# Editing a nanobody against the ribonuclease P protein component

The target is the ribonuclease P protein component from Negativicoccus succinicivorans.

Target sequence: MHELKKADRITQGYEYRRVYQHGRAVIANRLVLYVLPRQGEPTRVGFVTGKKVGNAVARNRARRLLREAYRLHRPQLKPGYHLVLVGRKRLAQASYAEAERDLLYVLRRAKLLQC

Starting nanobody, numbered sequentially along the chain as the target is: QVQLVESGGGLVQAGGSLRLSCAASGRTDSINAMAWFRRAPGKEREFVAAINFLVDSIYYTDSVKGRFTISRDHAKNTVSLQMNSLRPEDTAVYYCAANLAGGLREEFFTSWGQGTRVTVSA

The predicted pose of the binder on its target:
Amino acid sequence: MHELKKADRITQGYEYRRVYQHGRAVIANRLVLYVLPRQGEPTRVGFVTGKKVGNAVARNRARRLLREAYRLHRPQLKPGYHLVLVGRKRLAQASYAEAERDLLYVLRRAKLLQC
Amino acid sequence: QVQLVESGGGLVQAGGSLRLSCAASGRTDSINAMAWFRRAPGKEREFVAAINFLVDSIYYTDSVKGRFTISRDHAKNTVSLQMNSLRPEDTAVYYCAANLAGGLREEFFTSWGQGTRVTVSA
């Protein structure tokens, strides 16, 4: 039910660049959400953790936190967007609850949640 | 607060080169993107090039691709714009800008330099 399939993800470098270039950004303490409207398309997401998050182990853990929080809330999202979730430095040491709170905050601010 | 100071502008003949620099000071550890914008006489300010520090990616407007190179000296909190094969239409005031979001839309840039003038003669 909540599983993220490849069709639910953006996968190509040009897709990420388009979102960064033209999308809006919403900042929270542990993550940033980029939002690009794609009317007529399903919502798709990419997950990014850069060097500021830490070493490979820390980046992998942070990416898993982002993916898991997103996966569980995906059914509540409006269609028609390409999204990128970027982990910030503080995400490396975050609990799941902290990551989830920041995710919900940015989703609400971006008006991506269905009622 | 972040302060930005540009340098390196001047007069150059078409086909020539210039290197602009932008030094950041203040709360520089919170900067997530730096960019160059330009304003030609009588025109709106337009995006030229940027580095998104969150994802380590570089972007250029189409008219400068292959001619301009943006680069970062992380240790000095400095971003440079190497401008090669300059054309008269590159004549503008060039502004350095920074933002905390890492996005590249102009409204996200909250810190701006004073600008440095570049004039390219025929």

All structures and binding effects described here are computed predictions, and none has been measured.

## L54M

With L54M, predicted binding to the target stays about level. Leu54, in the binder's CDR2 loop, only grazes the target's Val32, Tyr34, Gly50 and Val86. Methionine settles against Val32, and hydrogen bonds appear elsewhere, from binder Asn32, Gly103 and Leu104 to target Tyr34, Gly23 and Gln21, respectively.

A flexible nonpolar chain seems acceptable here, but the added contacts bring no clear advantage. The starting design remains the current lead.

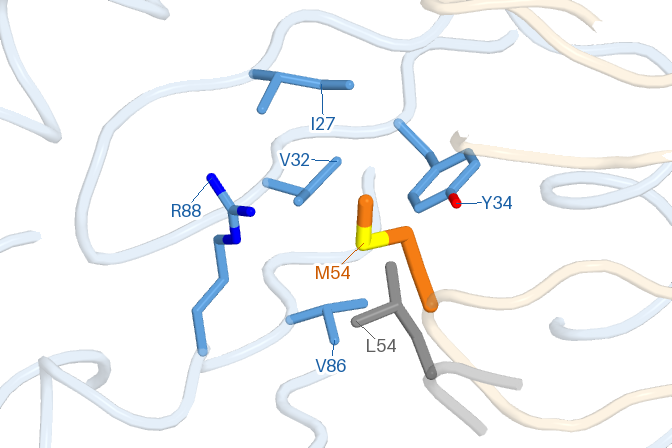
L54M is shown with the old side chain in gray, the new one in orange, and target Ile27, Val32, Tyr34, Val86 and Arg88 in blue. Only one of the repeated predictions is pictured each time, with dashes for its possible hydrogen bonds; the text goes by what most predictions agree on, which may be fewer bonds.

## L54I

Relative to the current lead, L54I is predicted to favor complex formation. Where leucine made only glancing contact, isoleucine rests against Ile27, Val32 and Tyr34 on the target's strands. Binder Leu104 also gains a backbone hydrogen bond with target Gln21, and binder Phe108 meets target Gly23.

Isoleucine is the same size as leucine but branches closer to the backbone, so the benefit probably comes from a shape that better fits this hydrophobic patch. The edit is carried forward.

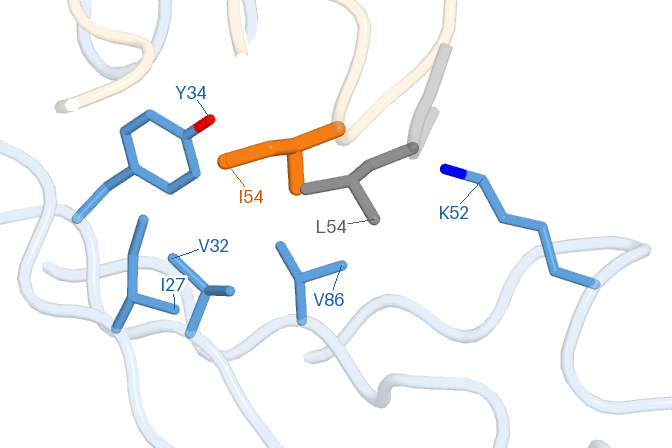
L54I is shown with target Ile27, Val32, Tyr34, Lys52 and Val86.

## L104Y

If L104Y is made, the binder is expected to bind far worse. Leu104, in CDR3, lies against Gln21 in a target helix, and their backbones share a hydrogen bond. With tyrosine, the binder cannot be placed reliably on the target, so there are no new contacts to interpret. A rigid aromatic ring may be too bulky for this spot. The current lead keeps Leu104.

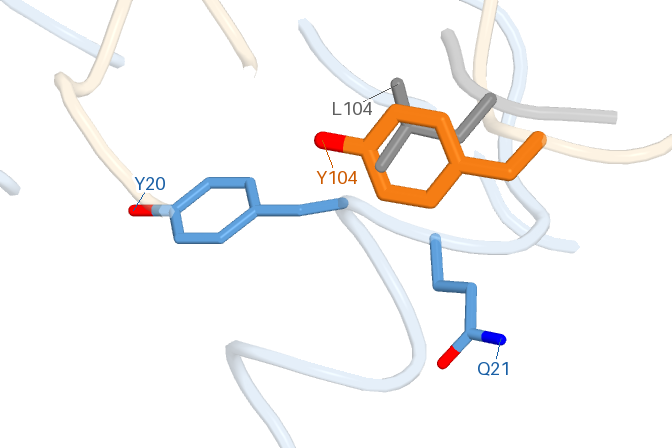
L104Y is shown beside target Tyr20 and Gln21.

## G103A

G103A leaves modelled target engagement comparable to that of the current lead. Gly103 in CDR3 brushes the target's Tyr20 and Gly23, whereas alanine leans on Arg24. The neighboring binder Gly102 gains a backbone hydrogen bond to target Tyr34.

In exchange, binder Ile54 and Phe108 lose their packing against target Tyr34 and Gly23, respectively, and the backbone bond between binder Leu104 and target Gln21 disappears. The gains and losses plausibly cancel, and the edit is not kept.

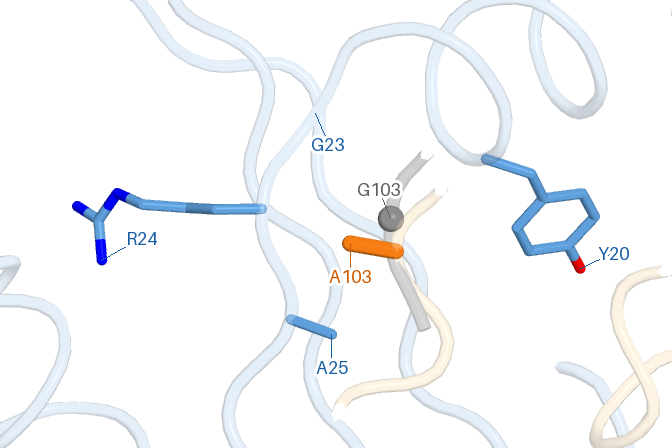
G103A is shown with target Tyr20, Gly23, Arg24 and Ala25.

## D56E

With D56E, predicted affinity is roughly maintained. Asp56 in CDR2 scarcely reaches the target's Lys52, while glutamate, one methylene longer, forms a salt bridge with it. Meanwhile, binder Ile54 loses its packing against target Tyr34, and binder Leu104 its backbone bond with target Gln21.

Pairing charges means shedding water and restraining flexible side chains, which, together with those losses, may offset the attraction. Asp56 stays.

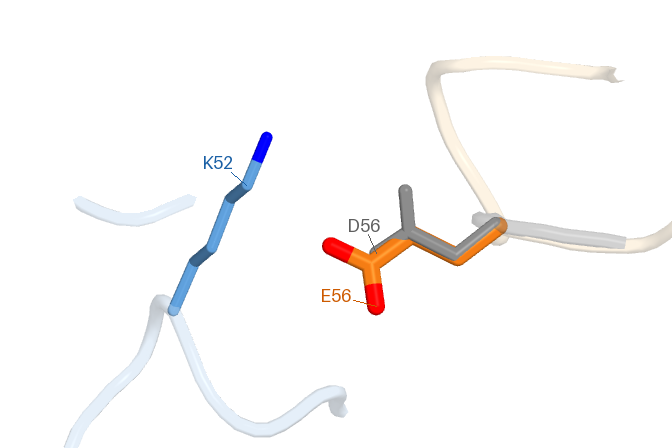
D56E is shown beside target Lys52.

## N32T

Given N32T, computed binding to the target rises. In the current lead, Asn32 in the binder's CDR1 makes only faint contact with target Ile27, and threonine does the same, so the contacts do not explain the gain. Threonine's branched, less polar side chain might help the loop settle, but that is conjecture. This variant becomes the current lead, carrying L54I and N32T.

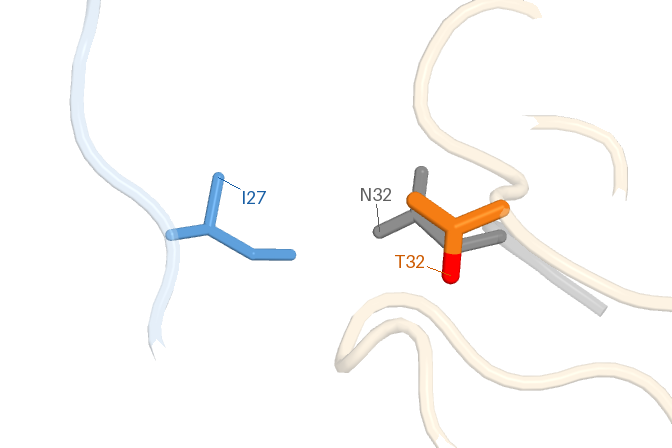
N32T is shown beside target Ile27.

## A101P

Compared with the current lead, A101P is predicted to disfavor complex formation. Ala101 in CDR3 lightly touches target Ala25. Proline skims both Ala25 and Ile27, and binder Gly103 gains a backbone hydrogen bond with target Gly23.

Nothing in these contacts accounts for the decline. Proline restricts backbone angles and removes an amide hydrogen, either of which could work against the loop's bound shape. Ala101 is retained.

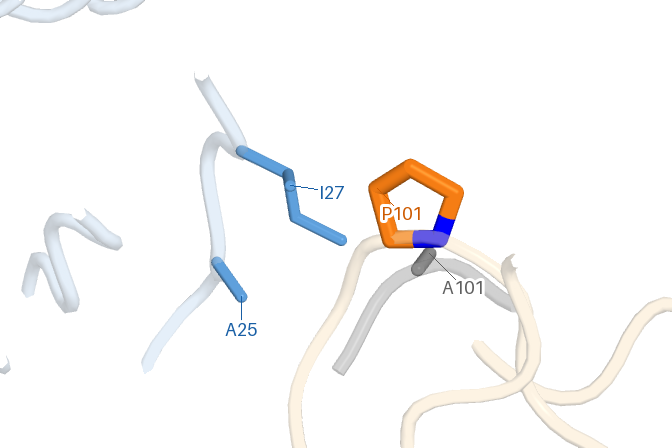
A101P is shown with target Ala25 and Ile27.

## F53D

If F53D is made, the binder is expected to bind less well. Phe53 in CDR2 hydrogen-bonds to target Lys52 through its backbone, and aspartate preserves that bond, leaving the cause unclear.

The new negative charge forms no salt bridge with the lysine. One possibility is that the phenyl ring supports the binder's own loop in a way that a small charged group cannot. The current lead keeps Phe53.

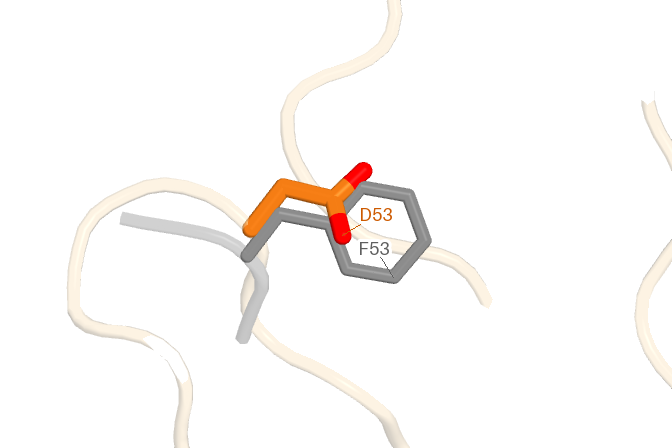
F53D is shown in close-up, with no target residue near enough to be drawn.

## L104Q

L104Q greatly reduces modelled target engagement. In the current lead, binder Leu104 rests against target Gln21. Glutamine keeps that contact and adds a backbone hydrogen bond with the same residue, while binder Tyr59 loses its packing against target Arg17.

The likely problem is polarity: an amide is costly to withdraw from water, and the new bond, being between backbones, does nothing to satisfy it. The variant is set aside.

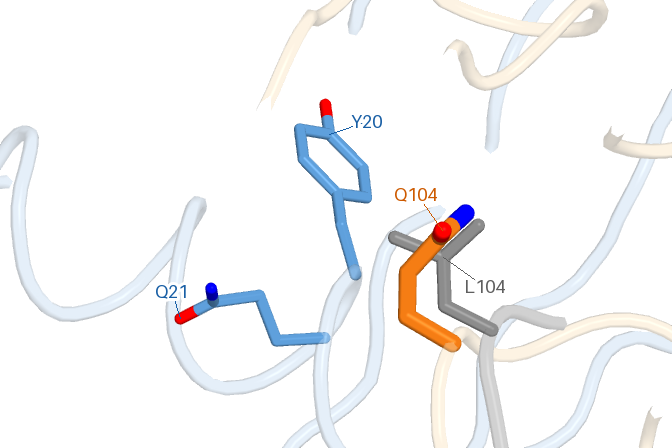
L104Q is shown with target Tyr20 and Gln21.

## L104M

With L104M, predicted affinity improves. Methionine lies against target Gln21 just as leucine does, so no new contact explains the difference.

Methionine is nonpolar, unlike glutamine, and slimmer and more flexible than tyrosine. Its unbranched chain may follow the surface of the target helix more closely than leucine can. The edit joins L54I and N32T in the current lead.

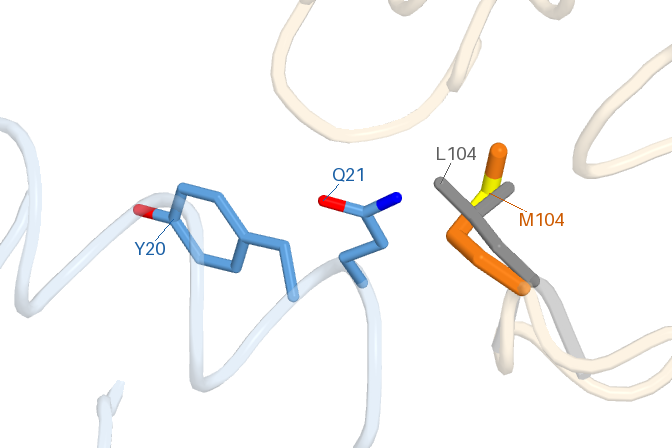
L104M is shown next to target Tyr20 and Gln21.

## G102I

Given G102I, computed binding drops sharply. Gly102 in CDR3 comes close enough to the target for its backbone to hydrogen-bond to Tyr34. The isoleucine variant yields no trustworthy bound arrangement.

Glycine needs little room and can adopt backbone angles that branched residues resist. Isoleucine could therefore crowd the target, distort the loop, or both. Gly102 stays.

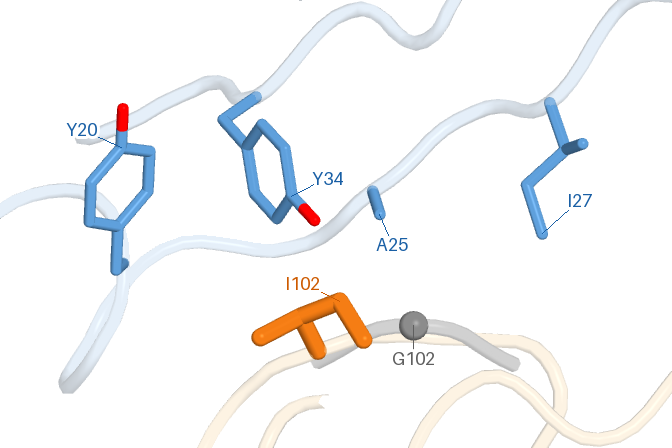
G102I is shown with target Tyr20, Ala25, Ile27 and Tyr34.

## V55F

Relative to the current lead, V55F is predicted to strongly disfavor complex formation. Val55 in CDR2 nestles against the target's Tyr20 and Val86, bridging a helix and a strand. With phenylalanine, the binder's position on the target becomes uncertain.

Both side chains are hydrophobic, which points to size and shape: a space that suits valine may have no room for a ring. The edit is dropped.

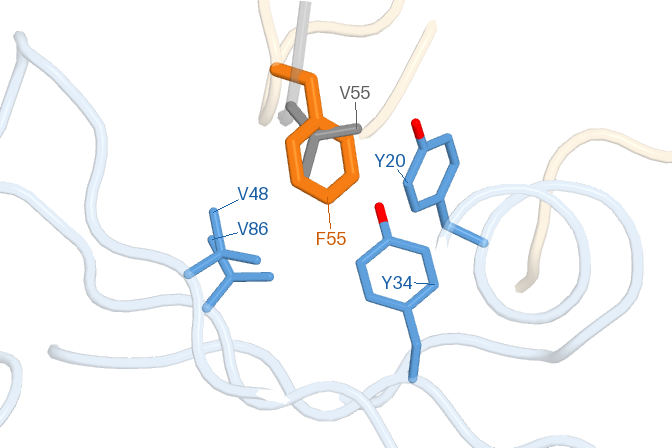
V55F is shown with target Tyr20, Tyr34, Val48 and Val86.

## I54F

If I54F is made, the binder is expected to bind much more weakly. Binder Ile54 now sits against the target's Val32, Tyr34 and Val86. Phenylalanine keeps Val32 but trades the others for Ile27 and Arg88.

The change spreads across the interface. Binder Thr32 meets target Ile27, and binder Ala101 and Gly103 form backbone bonds with target Ala25 and Gly23. However, binder Ile58 and Tyr59 lose their hold on target Arg17, and binder Gly102 loses its bond to target Tyr34. The ring seems to shift the binder into a poorer fit, where leucine, methionine and isoleucine are all accommodated. Ile54 remains.

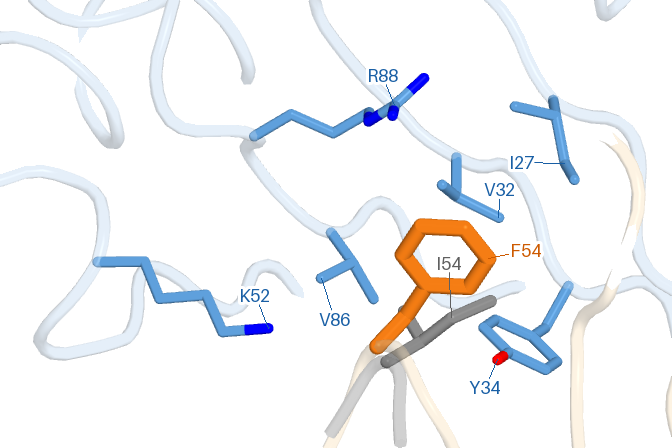
I54F is shown with target Ile27, Val32, Tyr34, Lys52, Val86 and Arg88.

## I58L

After I58L, modelled target engagement is about the same as in the current lead. Ile58 in CDR2 hydrogen-bonds to target Arg17 through its backbone, while leucine has no persistent contact with the target. That bond apparently contributes little by itself. With no advantage to offer, the edit is not carried forward.

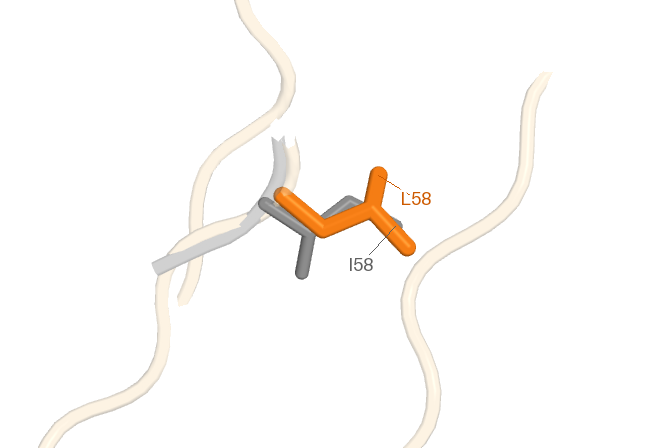
I58L is shown in close-up, with no target residue close enough to appear.

## S57N

With S57N, predicted affinity worsens. Serine and asparagine at this CDR2 position both make only marginal contact with the target's Arg17 and Tyr20. The visible difference lies nearby, where binder Tyr59 stops packing against Arg17. The larger amide may disturb the local fit without adding a useful contact of its own. Ser57 is retained.

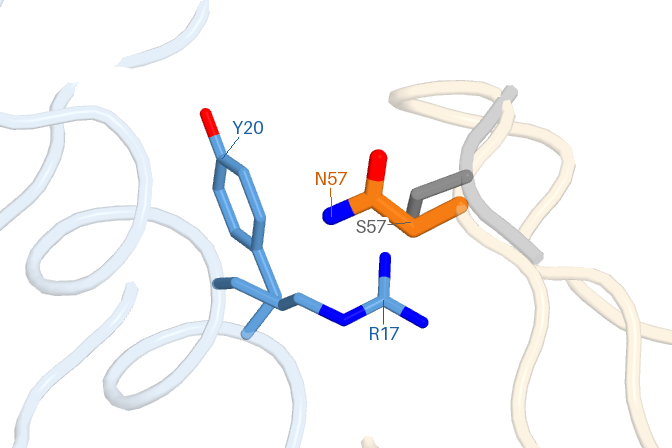
S57N is shown with target Arg17 and Tyr20.

## Y59I

Given Y59I, computed binding falls steeply. Tyr59 in CDR2 spans Arg17 and Gln21, about one turn apart on the target helix. Isoleucine packs only against Gln21, and the backbone bond from binder Ile58 to Arg17 is also lost.

Because I58L loses that bond at no evident cost, the missing ring is the more likely cause. A broad aromatic face can cover the long side chains of arginine and glutamine in a way that isoleucine probably cannot. Tyr59 stays.

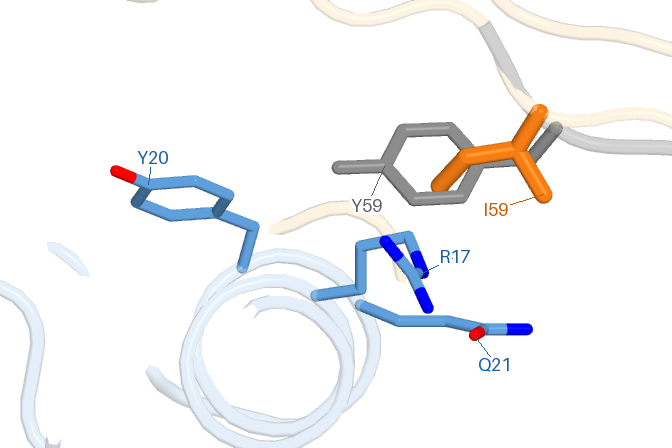
Y59I is shown with target Arg17, Tyr20 and Gln21.

## M104W

Against the current lead, M104W is predicted to make complex formation far less favorable. Binder Met104 rests on target Gln21, and tryptophan extends this packing to Tyr20. Binder Thr32 gains contact with target Ile27, while binder Ala101 and Gly103 gain backbone bonds with target Ala25 and Tyr20.

The price is the loss of the bonds from binder Ile58 and Gly102 to target Arg17 and Tyr34, along with the packing of binder Phe108 against target Arg24. As with tyrosine here, a large ring seems hard to fit without upsetting the wider interface. The edit is not kept.

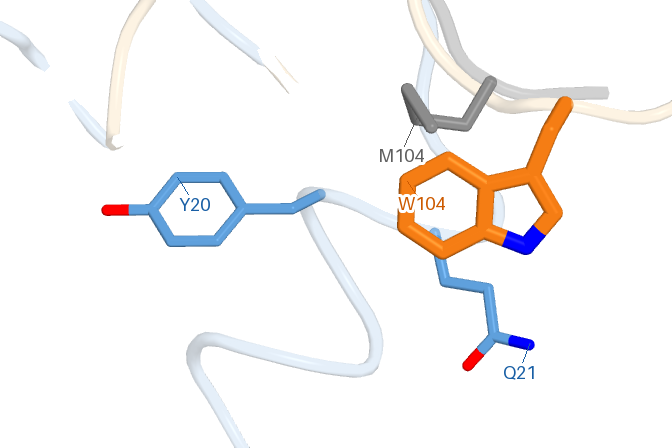
M104W is shown beside target Tyr20 and Gln21.

## The final design

The best design of the series combines N32T, L54I and L104M. It is predicted to bind far better than the starting nanobody, with moderate confidence in the modelled interface.

Final sequence: QVQLVESGGGLVQAGGSLRLSCAASGRTDSITAMAWFRRAPGKEREFVAAINFIVDSIYYTDSVKGRFTISRDHAKNTVSLQMNSLRPEDTAVYYCAANLAGGMREEFFTSWGQGTRVTVSA

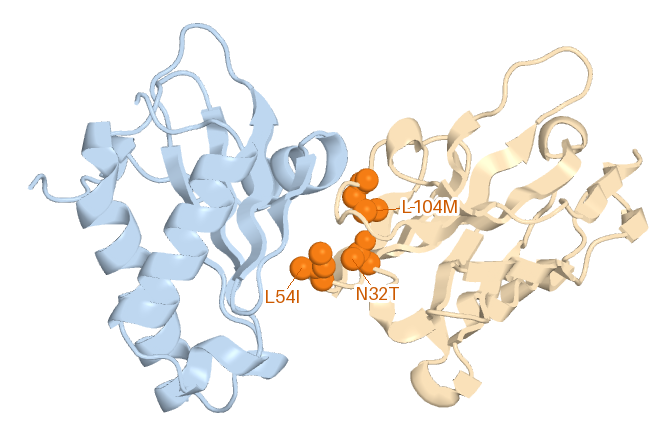
The whole final complex is shown with the target in pale blue, the binder in pale orange, and the side chains changed by N32T, L54I and L104M as orange spheres.

## What this target wants from a binder

The predictions favor an interface carried by CDR2 and CDR3, with nonpolar side chains of closely matched size. Binder position 54 does best with isoleucine against the target's Val32, Tyr34 and Val86, and position 55 suits a compact valine against Tyr20 and Val86. Along the target helix, the preferred residues are an aromatic tyrosine at binder position 59, covering Arg17 and Gln21, and a flexible methionine at 104, also against Gln21.

Glycine is favored at binder position 102, where its backbone joins binder Asn52 in hydrogen-bonding to target Tyr34. Binder Arg105 and Phe108 contact target His22 and Arg24, though no variant tests them. For less evident reasons, the predictions also prefer the binder's Thr32, Phe53, Ser57 and Ala101 to the alternatives tried.

They disfavor aromatic rings at binder positions 54, 55 and 104, a polar amide at 104, a bulky branched residue at 102, and trading the ring at 59 for isoleucine. Extra hydrogen bonds or a new salt bridge do not by themselves raise predicted affinity, particularly when established contacts are lost elsewhere.